Mutating a minibinder against an Aquabacterium DUF3297 protein

The target is a DUF3297 domain-containing protein from Aquabacterium, and the sequence used here may be just one domain of it. The site is a patch of beta strands and adjoining loops, with hydrophobic side chains flanked by lysines and arginines.

Target sequence: MSDNHAERPALPDHLAVDPRSPHHDRTVLAHDIGIRFNDKERHDVEEYCISEGWVKVAAGKTVDRKGRPLLIKLKGKVEVFYR

Starting binder, 94 residues: SNYELNFGNFEDPEDYQIELKRVIIEQYEDYLDEDELQELAYEVWQENKKELIKAMKKGKKAAEKMMKKILKKAKKKVKKKVKKKLKKKKKKNQ

Predicted complex (target, then binder):
Amino acid sequence: MSDNHAERPALPDHLAVDPRSPHHDRTVLAHDIGIRFNDKERHDVEEYCISEGWVKVAAGKTVDRKGRPLLIKLKGKVEVFYR
Amino acid sequence: SNYELNFGNFEDPEDYQIELKRVIIEQYEDYLDEDELQELAYEVWQENKKELIKAMKKGKKAAEKMMKKILKKAKKKVKKKVKKKLKKKKKKNQ
């Protein structure tokens, strides 16, 4: 945690990029967020939950029936940080 | 095809898990919800992950053969669940 970023909110346990998700948080998402999954940084994460231990990633270019990326859940250790 | 495994430049076991789940969802989304399909595929994945890792060490061709076996097992598990759901639906409608 950096003192010169005191106005950045604490990173939530559960965060989603989808604005229709109850876990969407525009204030947090305005910042540059890094996500490590099983000790390796991923750049394709659309949703995470630290306490439950998972991320959701897009399956390439595949979209669901509503035109949204098909999301695949990967269970494992999740760490999040501000860049 | 959406119903076949498409092997890209896969480096990690997670790449194979993602592709397994994609195929299962694409093929069975009309029968079970997406979360249920992912959990069923994950169960089969966990049962076969060690064998996949062994195959990956032998080479891409061996990993692809193993993944086809894993997919068959996952389809069998999904079909069994679909049958249970249809049986439960018939009882409710009686």
């Amino acid at each position: 945690m950096s003192d010169n970023h005191a106005e950045r909110p604490a990173l939530p346990d559960h965060l989603a990029v989808d604005p229709r998700s109850p876990h969407h948080d525009r204030t947090v998402l305005a910042h540059d967020i890094g996500i490590r999954f099983n000790d390796k940084e991923r750049h394709d994460v659309e949703e995470y939950c630290i306490s439950e231990g998972w991320v959701k990633v897009a399956a390439g270019k595949t979209v669901d029936r509503k035109g949204r990326p098909l999301l695949i859940k990967l269970k494992g250790k999740v760490e999040v940080f501000y860049r | 095809s959406n119903y076949e495994l498409n092997f890209g430049n896969f480096e990690d076991p997670e790449d194979y898990q993602i592709e397994l789940k994609r195929v299962i969802i694409e093929q069975y989304e009309d029968y079970l919800d997406e979360d249920e399909l992912q959990e069923l595929a994950y169960e089969v994945w966990q049962e076969n992950k060690k064998e996949l890792i062994k195959a990956m060490k032998k080479g891409k061709k061996a990993a692809e053969k193993m993944m086809k076996k894993i997919l068959k097992k996952a389809k069998k598990k999904v079909k069994k669940k679909v049958k249970k759901k249809l049986k439960k639906k018939k009882k409710k409608n009686q």

Nothing here has been made or assayed, so all structures and binding effects are computed predictions.

The binder meets the site mainly with its first two helices. Helix 1 lies across the target's Val57, Ala59, Leu70, Ile72 and Leu74, while helix 2 runs beside the strand from Leu71 to Lys75. Each variant is built from, and compared with, the parent sequence, meaning the best design up to that point.

1. Q38Y. Binder Gln38, in helix 2, hydrogen-bonds to the backbone of target Leu71 and Lys73 and rests against Ile72. The predicted verdict is a large loss. The variant cannot be placed reliably on the target, so there are no new contacts to read. A glutamine amide can donate and accept hydrogen bonds side by side, which suits an exposed strand edge, and a bulky tyrosine probably cannot reproduce that geometry.

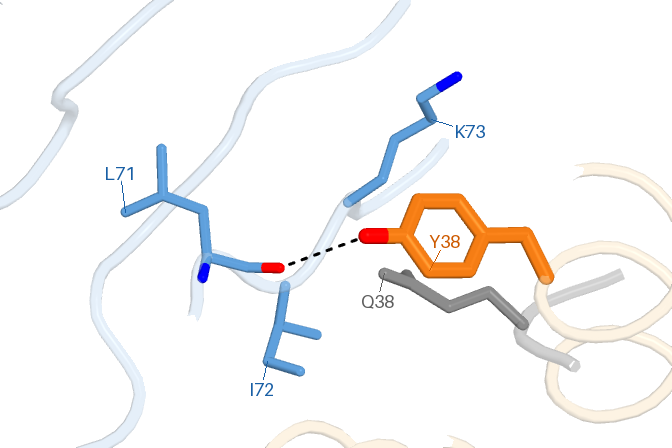
Q38Y beside target Leu71, Ile72 and Lys73, with the old side chain gray, the new one orange and the target's residues blue. Only one of the repeated predictions is pictured each time, with dashes for its possible hydrogen bonds; the discussion ignores those that don't recur across predictions.

2. Q38H. Histidine replaces the same glutamine, with its two backbone partners and its Ile72 contact. With this mutation, the complex is predicted to form much less readily. His38 still touches Ile72, but both hydrogen bonds are gone, and binder Ile25 loses target Leu70. Polarity alone seems insufficient here: the donor and acceptor apparently need glutamine's reach and spacing.

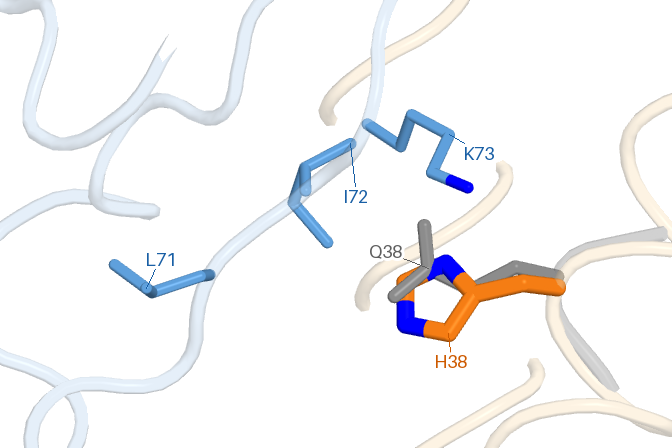
Q38H with target Leu71, Ile72 and Lys73.

3. Q17I. Binder Gln17, in helix 1, leans against target Leu74. The modelled grip of this variant loosens sharply, and no dependable bound structure emerges. Isoleucine looks like a natural partner for leucine, but its branched shape may fit poorly where a slim, flexible chain did. The original contact does not explain so large an effect.

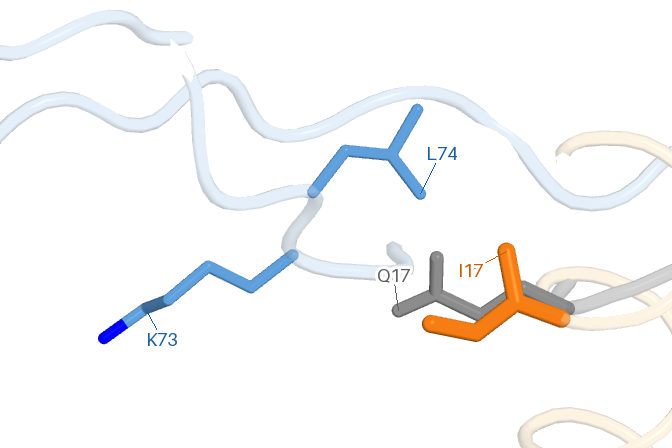
Q17I near target Lys73 and Leu74.

4. I18V, I25L and E39K. Binder Ile18 nestles among target Val57, Ala59, Ile72 and Leu74, Ile25 touches Leu70, and Glu39 forms a salt bridge with Lys75. The predicted verdict is a loss. Val18 and Leu25 keep the same partners, but Lys39 holds on to nothing. Elsewhere, binder Glu11 pairs with target Lys40 and Glu26 meets Leu70, while Glu29 lies less closely against Arg65. Reversing a charge next to Lys75 is a plausible cause, as is the smaller side chain at 18, but the three mutations cannot be separated.

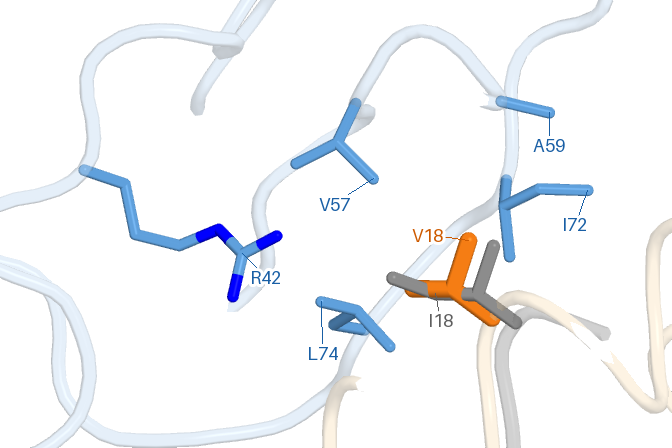
I18V among target Arg42, Val57, Ala59, Ile72 and Leu74.

5. E34N. Binder Glu34, in helix 2, only grazes target Leu70 and Leu71. With this mutation, the complex is predicted to form more readily, and the variant becomes the parent sequence. Asn34 brushes those leucines just as lightly, so the contacts do not explain the gain. Removing a charge beside two hydrophobic residues may help, or asparagine may suit the local backbone better.

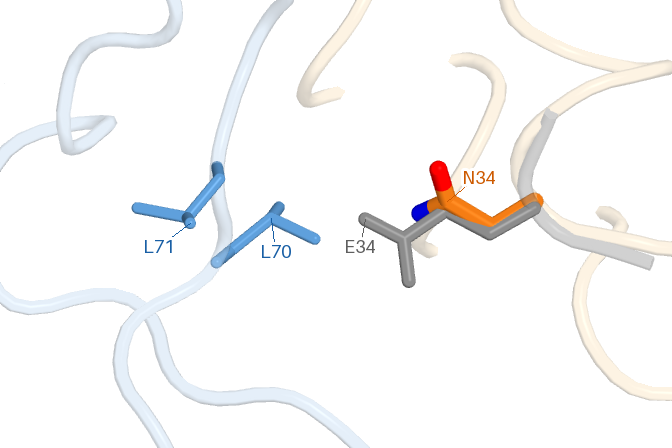
E34N next to target Leu70 and Leu71.

6. K21A, Y42H and K89L. Binder Lys21 lies against target Ile72 and hydrogen-bonds to the Lys73 backbone, Tyr42 rests on Lys75, and Lys89 in helix 3 has no lasting target contact. The predicted grip neither tightens nor loosens, so the parent sequence stays. Ala21 keeps Ile72 without the hydrogen bond, His42 keeps Lys75, and Leu89 remains out of contact. Binder Glu26 gains Leu70, while Glu14, Ile25 and Gln38 lose their nonpolar contacts with Leu74, Leu70 and Ile72, respectively. The smaller side chains at 21 and 42 appear tolerable, although opposing effects could be cancelling.

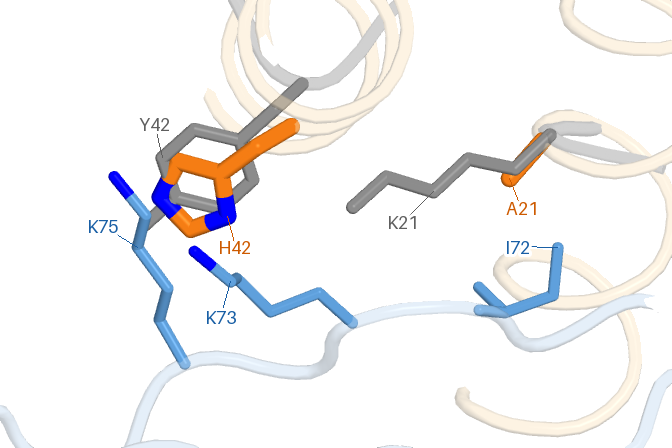
K21A and Y42H with target Ile72, Lys73 and Lys75.

7. E26L, E29N and Q38L. Binder Glu26 skims target Thr62, Val63 and Leu70, Glu29 lies along Arg65 and forms a salt bridge with it, and Gln38 holds the strand edge and touches Ile72. The computed verdict is a large loss. Leu26 settles against Thr62, Asn29 has only a backbone hydrogen bond to Arg65, and Leu38 retains just Ile72. Giving up the salt bridge and both strand hydrogen bonds probably outweighs the extra packing.

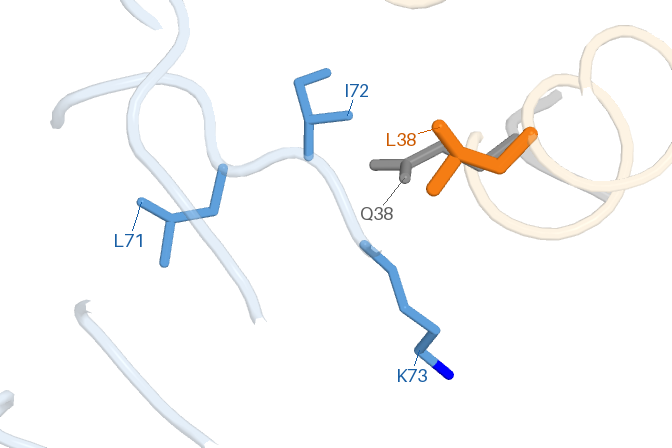
Q38L against target Leu71, Ile72 and Lys73.

8. I18L, R22D and I25F. In helix 1, binder Ile18 occupies the main hydrophobic patch, Arg22 stretches over target Ala59 and Thr62, and Ile25 meets Leu70. With these mutations, the complex is expected to form far less readily, and the binder's position becomes uncertain. Aspartate lacks arginine's long aliphatic stem, while leucine and phenylalanine reshape the surface on either side of it. Any or all of these could spoil the fit.

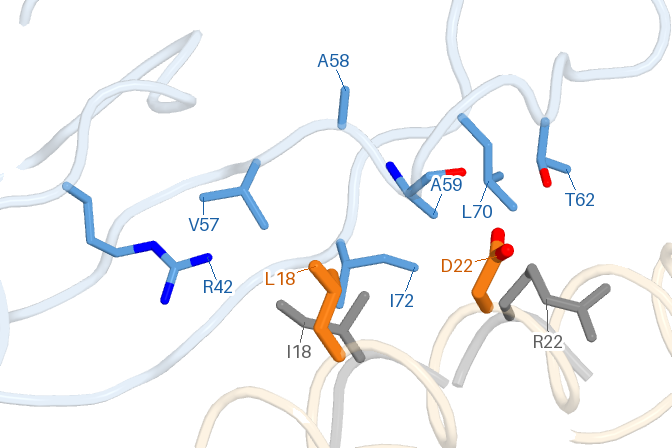
I18L and R22D, overlaid on the parent's bound structure, with target residues including Val57, Ala59, Thr62 and Ile72.

9. K21A. This time the only mutation is at binder Lys21, which contacts target Ile72 and the Lys73 backbone. The modelled grip is about unchanged, and the mutation is not carried forward. Ala21 still touches Ile72, so the lysine's hydrogen bond looks dispensable. This also suggests that Y42H and K89L together had little net effect in variant 6.

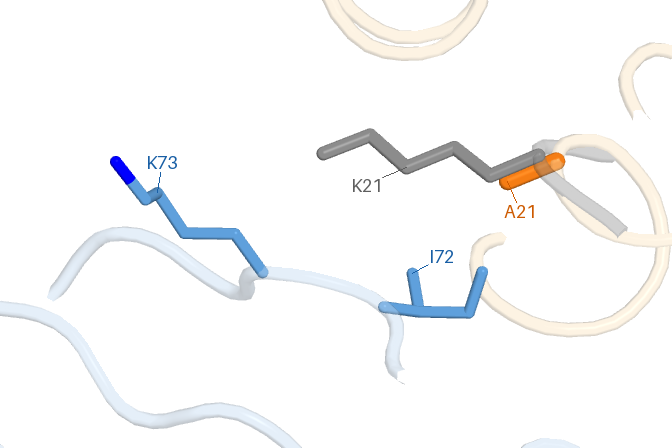
K21A beside target Ile72 and Lys73.

10. E26L, D30E and Q38L. Binder Glu26 sits lightly by target Thr62, Val63 and Leu70, Asp30 forms a salt bridge with Arg65, and Gln38 bonds to the strand backbone beside Ile72. The predicted verdict is a loss. Leu26 contacts Thr62, Glu30 touches Arg65 without the salt bridge, and Leu38 again keeps only Ile72. Variant 7 shares two of these mutations and falls further, which hints that E29N costs more than D30E. The missing Gln38 hydrogen bonds probably hurt both.

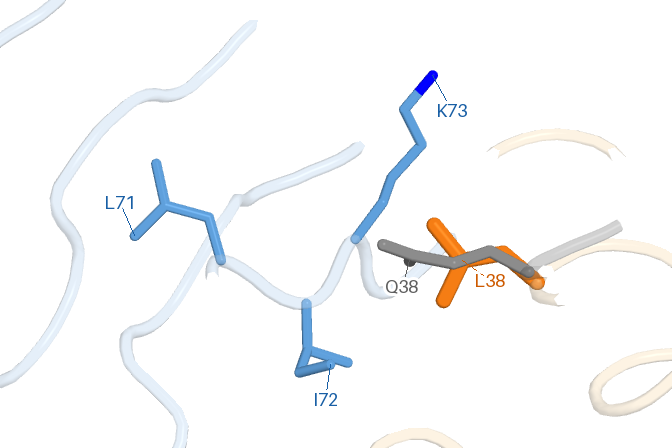
Q38L with target Leu71, Ile72 and Lys73.

11. K21W. Tryptophan replaces binder Lys21, the neighbor of target Ile72 and hydrogen-bond partner of Lys73. With this mutation, the complex is predicted to form much less readily. Trp21 touches Ile72 and lacks the hydrogen bond, but the same is true of the harmless alanine. Size is therefore the likelier problem: a rigid indole may keep helix 1 from seating well against the strand.

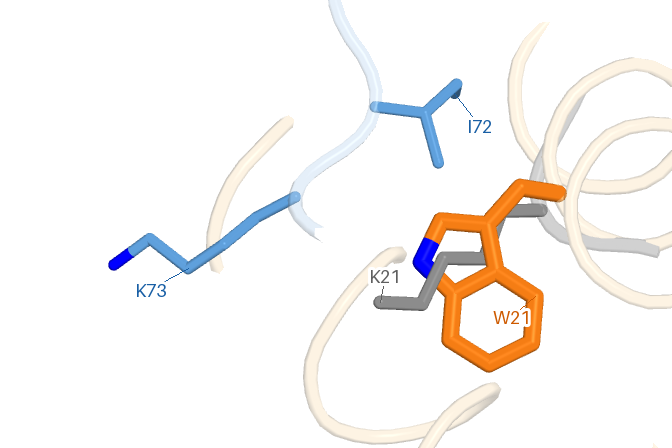
K21W next to target Ile72 and Lys73.

12. E14K. In the parent sequence, binder Glu14 lies against target Phe37 and Leu74 and hydrogen-bonds to target Asn38. The predicted grip loosens greatly, with no trustworthy placement for the variant. Lysine cannot accept a hydrogen bond as glutamate does, and it brings positive charge near target Arg42, so repulsion is a reasonable explanation.

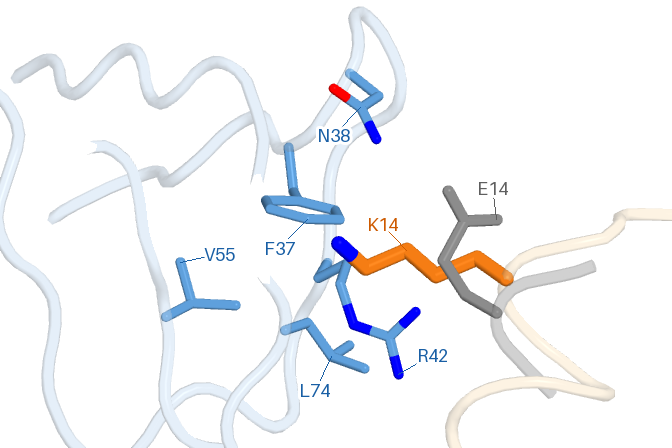
E14K, overlaid on the parent's bound structure, near target Phe37, Asn38, Arg42 and Leu74.

13. Q17Y, R22H and Y42W. Binder Gln17 touches target Leu74, Arg22 covers Ala59 and Thr62, and Tyr42 lies on Lys75. The computed verdict is a large loss, and the binding arrangement is too uncertain to describe. Two flexible chains become rings and an existing ring grows, which may be more rigid bulk than the site accommodates. No single mutation can be blamed, though position 17 also resisted isoleucine.

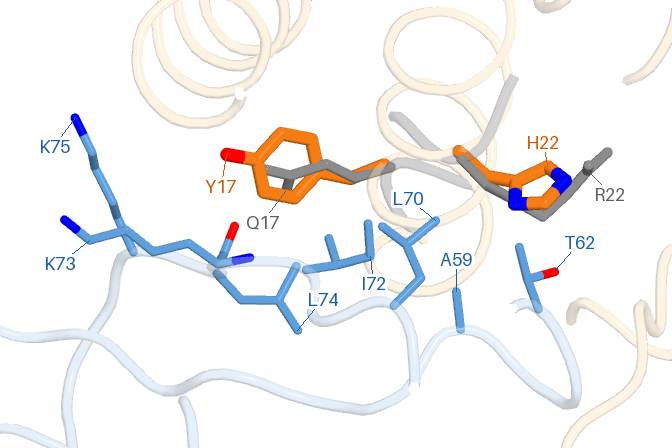
R22H and Q17Y, overlaid on the parent's bound structure, with target residues including Ala59, Thr62, Ile72 and Leu74.

14. I25L, E29Q and N34F. Binder Ile25 contacts target Leu70, Glu29 pairs with Arg65, and Asn34 is at the fringe of Leu70 and Leu71. With these mutations, the complex is predicted to form less readily. Leu25 and Phe34 both lie against Leu70, Gln29 touches Arg65 without a salt bridge, and binder Gln38 loses its Ile72 contact. The missing charge at 29 is a likely contributor, but the variant also gives up the helpful Asn34 and repeats I25L from the weaker variant 4.

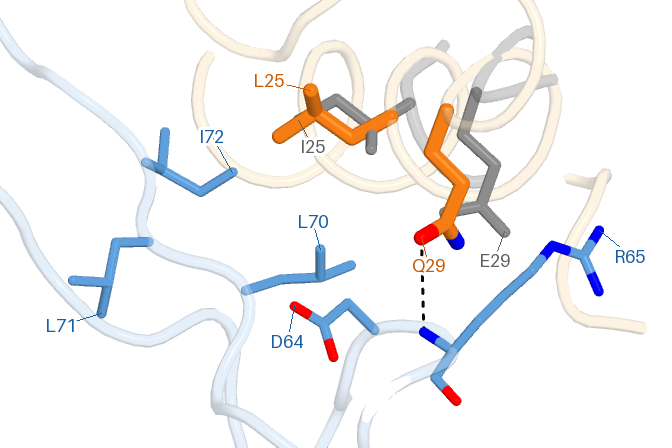
E29Q and I25L with target residues including Arg65, Leu70 and Ile72.

15. E26V, Y42H and E47K. Binder Glu26 grazes target Thr62, Val63 and Leu70, Tyr42 rests on Lys75, and Glu47 in helix 2 makes no persistent target contact. The predicted grip tightens, and this variant becomes the parent sequence. Val26 only brushes Thr62 and Leu70, His42 keeps Lys75, and Lys47 stays out of contact, while binder Gln38 loses Ile72 but retains its hydrogen bonds. These contacts do not account for the gain. Removing another charge near Leu70 may help, as with E34N, but none of the three mutations is tested alone.

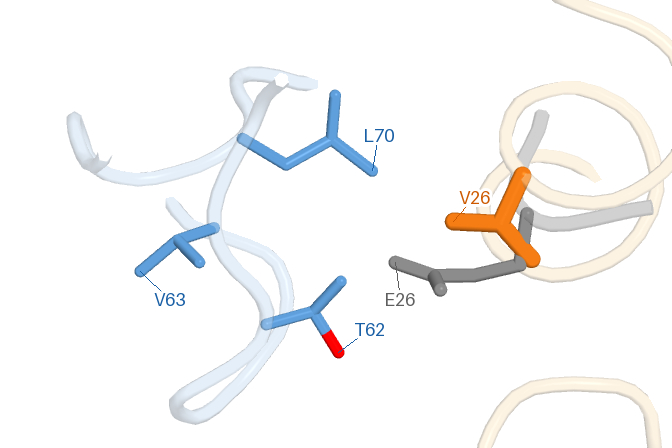
E26V near target Thr62, Val63 and Leu70.

16. E14P, E29T and Q38I. Binder Glu14 now touches target Phe37 and forms a salt bridge with target Arg42, Glu29 pairs with Arg65, and Gln38 bonds to the Leu71 and Lys73 backbone. The predicted verdict is a large loss, with no reliable bound structure. The new side chains can make neither the salt bridges nor glutamine's paired hydrogen bonds, and proline may distort helix 1. Several of these effects probably add up.

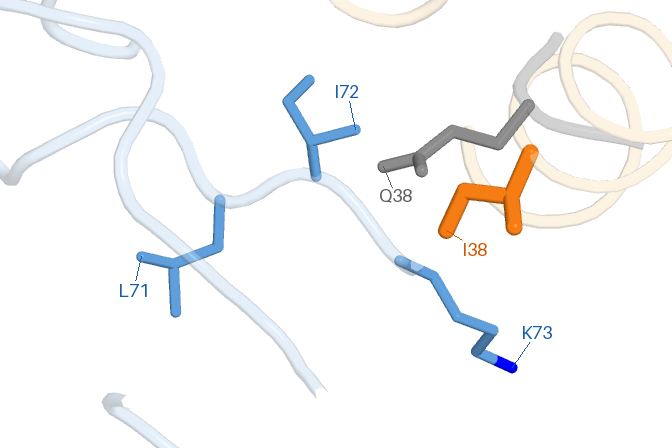
Q38I, overlaid on the parent's bound structure, beside target Leu71, Ile72 and Lys73.

The best design overall is variant 15, which carries E26V, E34N, Y42H and E47K. It is predicted to bind far better than the starting binder, with a confidently modelled interface.

Final sequence: SNYELNFGNFEDPEDYQIELKRVIIVQYEDYLDNDELQELAHEVWQKNKKELIKAMKKGKKAAEKMMKKILKKAKKKVKKKVKKKLKKKKKKNQ

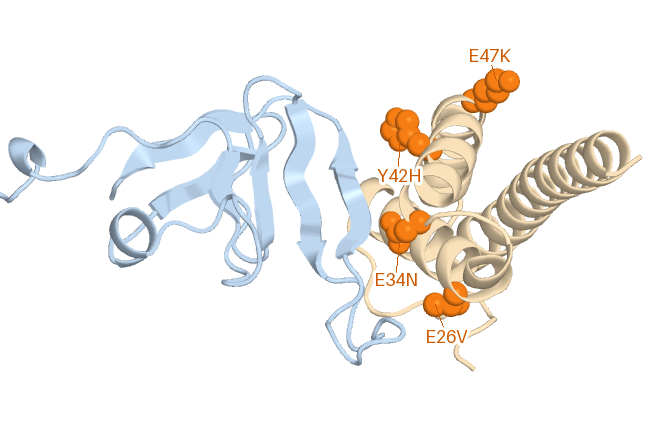
The final complex, with the target pale blue, the binder pale orange and the side chains that differ from the start as orange spheres.

The predictions favor a binder that matches this target's strand edge, covers its hydrophobic patch and answers its positive charges. The best-supported requirement is glutamine at binder position 38, bonded to the backbone of target Leu71 and Lys73, since every variant replacing it fares worse. Binder Ile18 and Ile25 supply hydrophobic contact, and the flexible Gln17 and Arg22 lie against target Leu74 and Ala59/Thr62, respectively, although only position 17 among these is tested alone.

Around that core, the models favor acidic binder residues: Asp12 for target Lys40, Glu14 for Arg42, Glu29 and Asp30 for Arg65, and Glu39 for Lys75. Near target Leu70 they prefer neutral asparagine to glutamate at binder position 34, and possibly valine at 26. Position 21 accepts lysine or alanine, and position 42 tyrosine or histidine. They disfavor tryptophan at 21, isoleucine at 17, lysine at 14, and combinations that trade polar anchors for extra hydrophobic contact.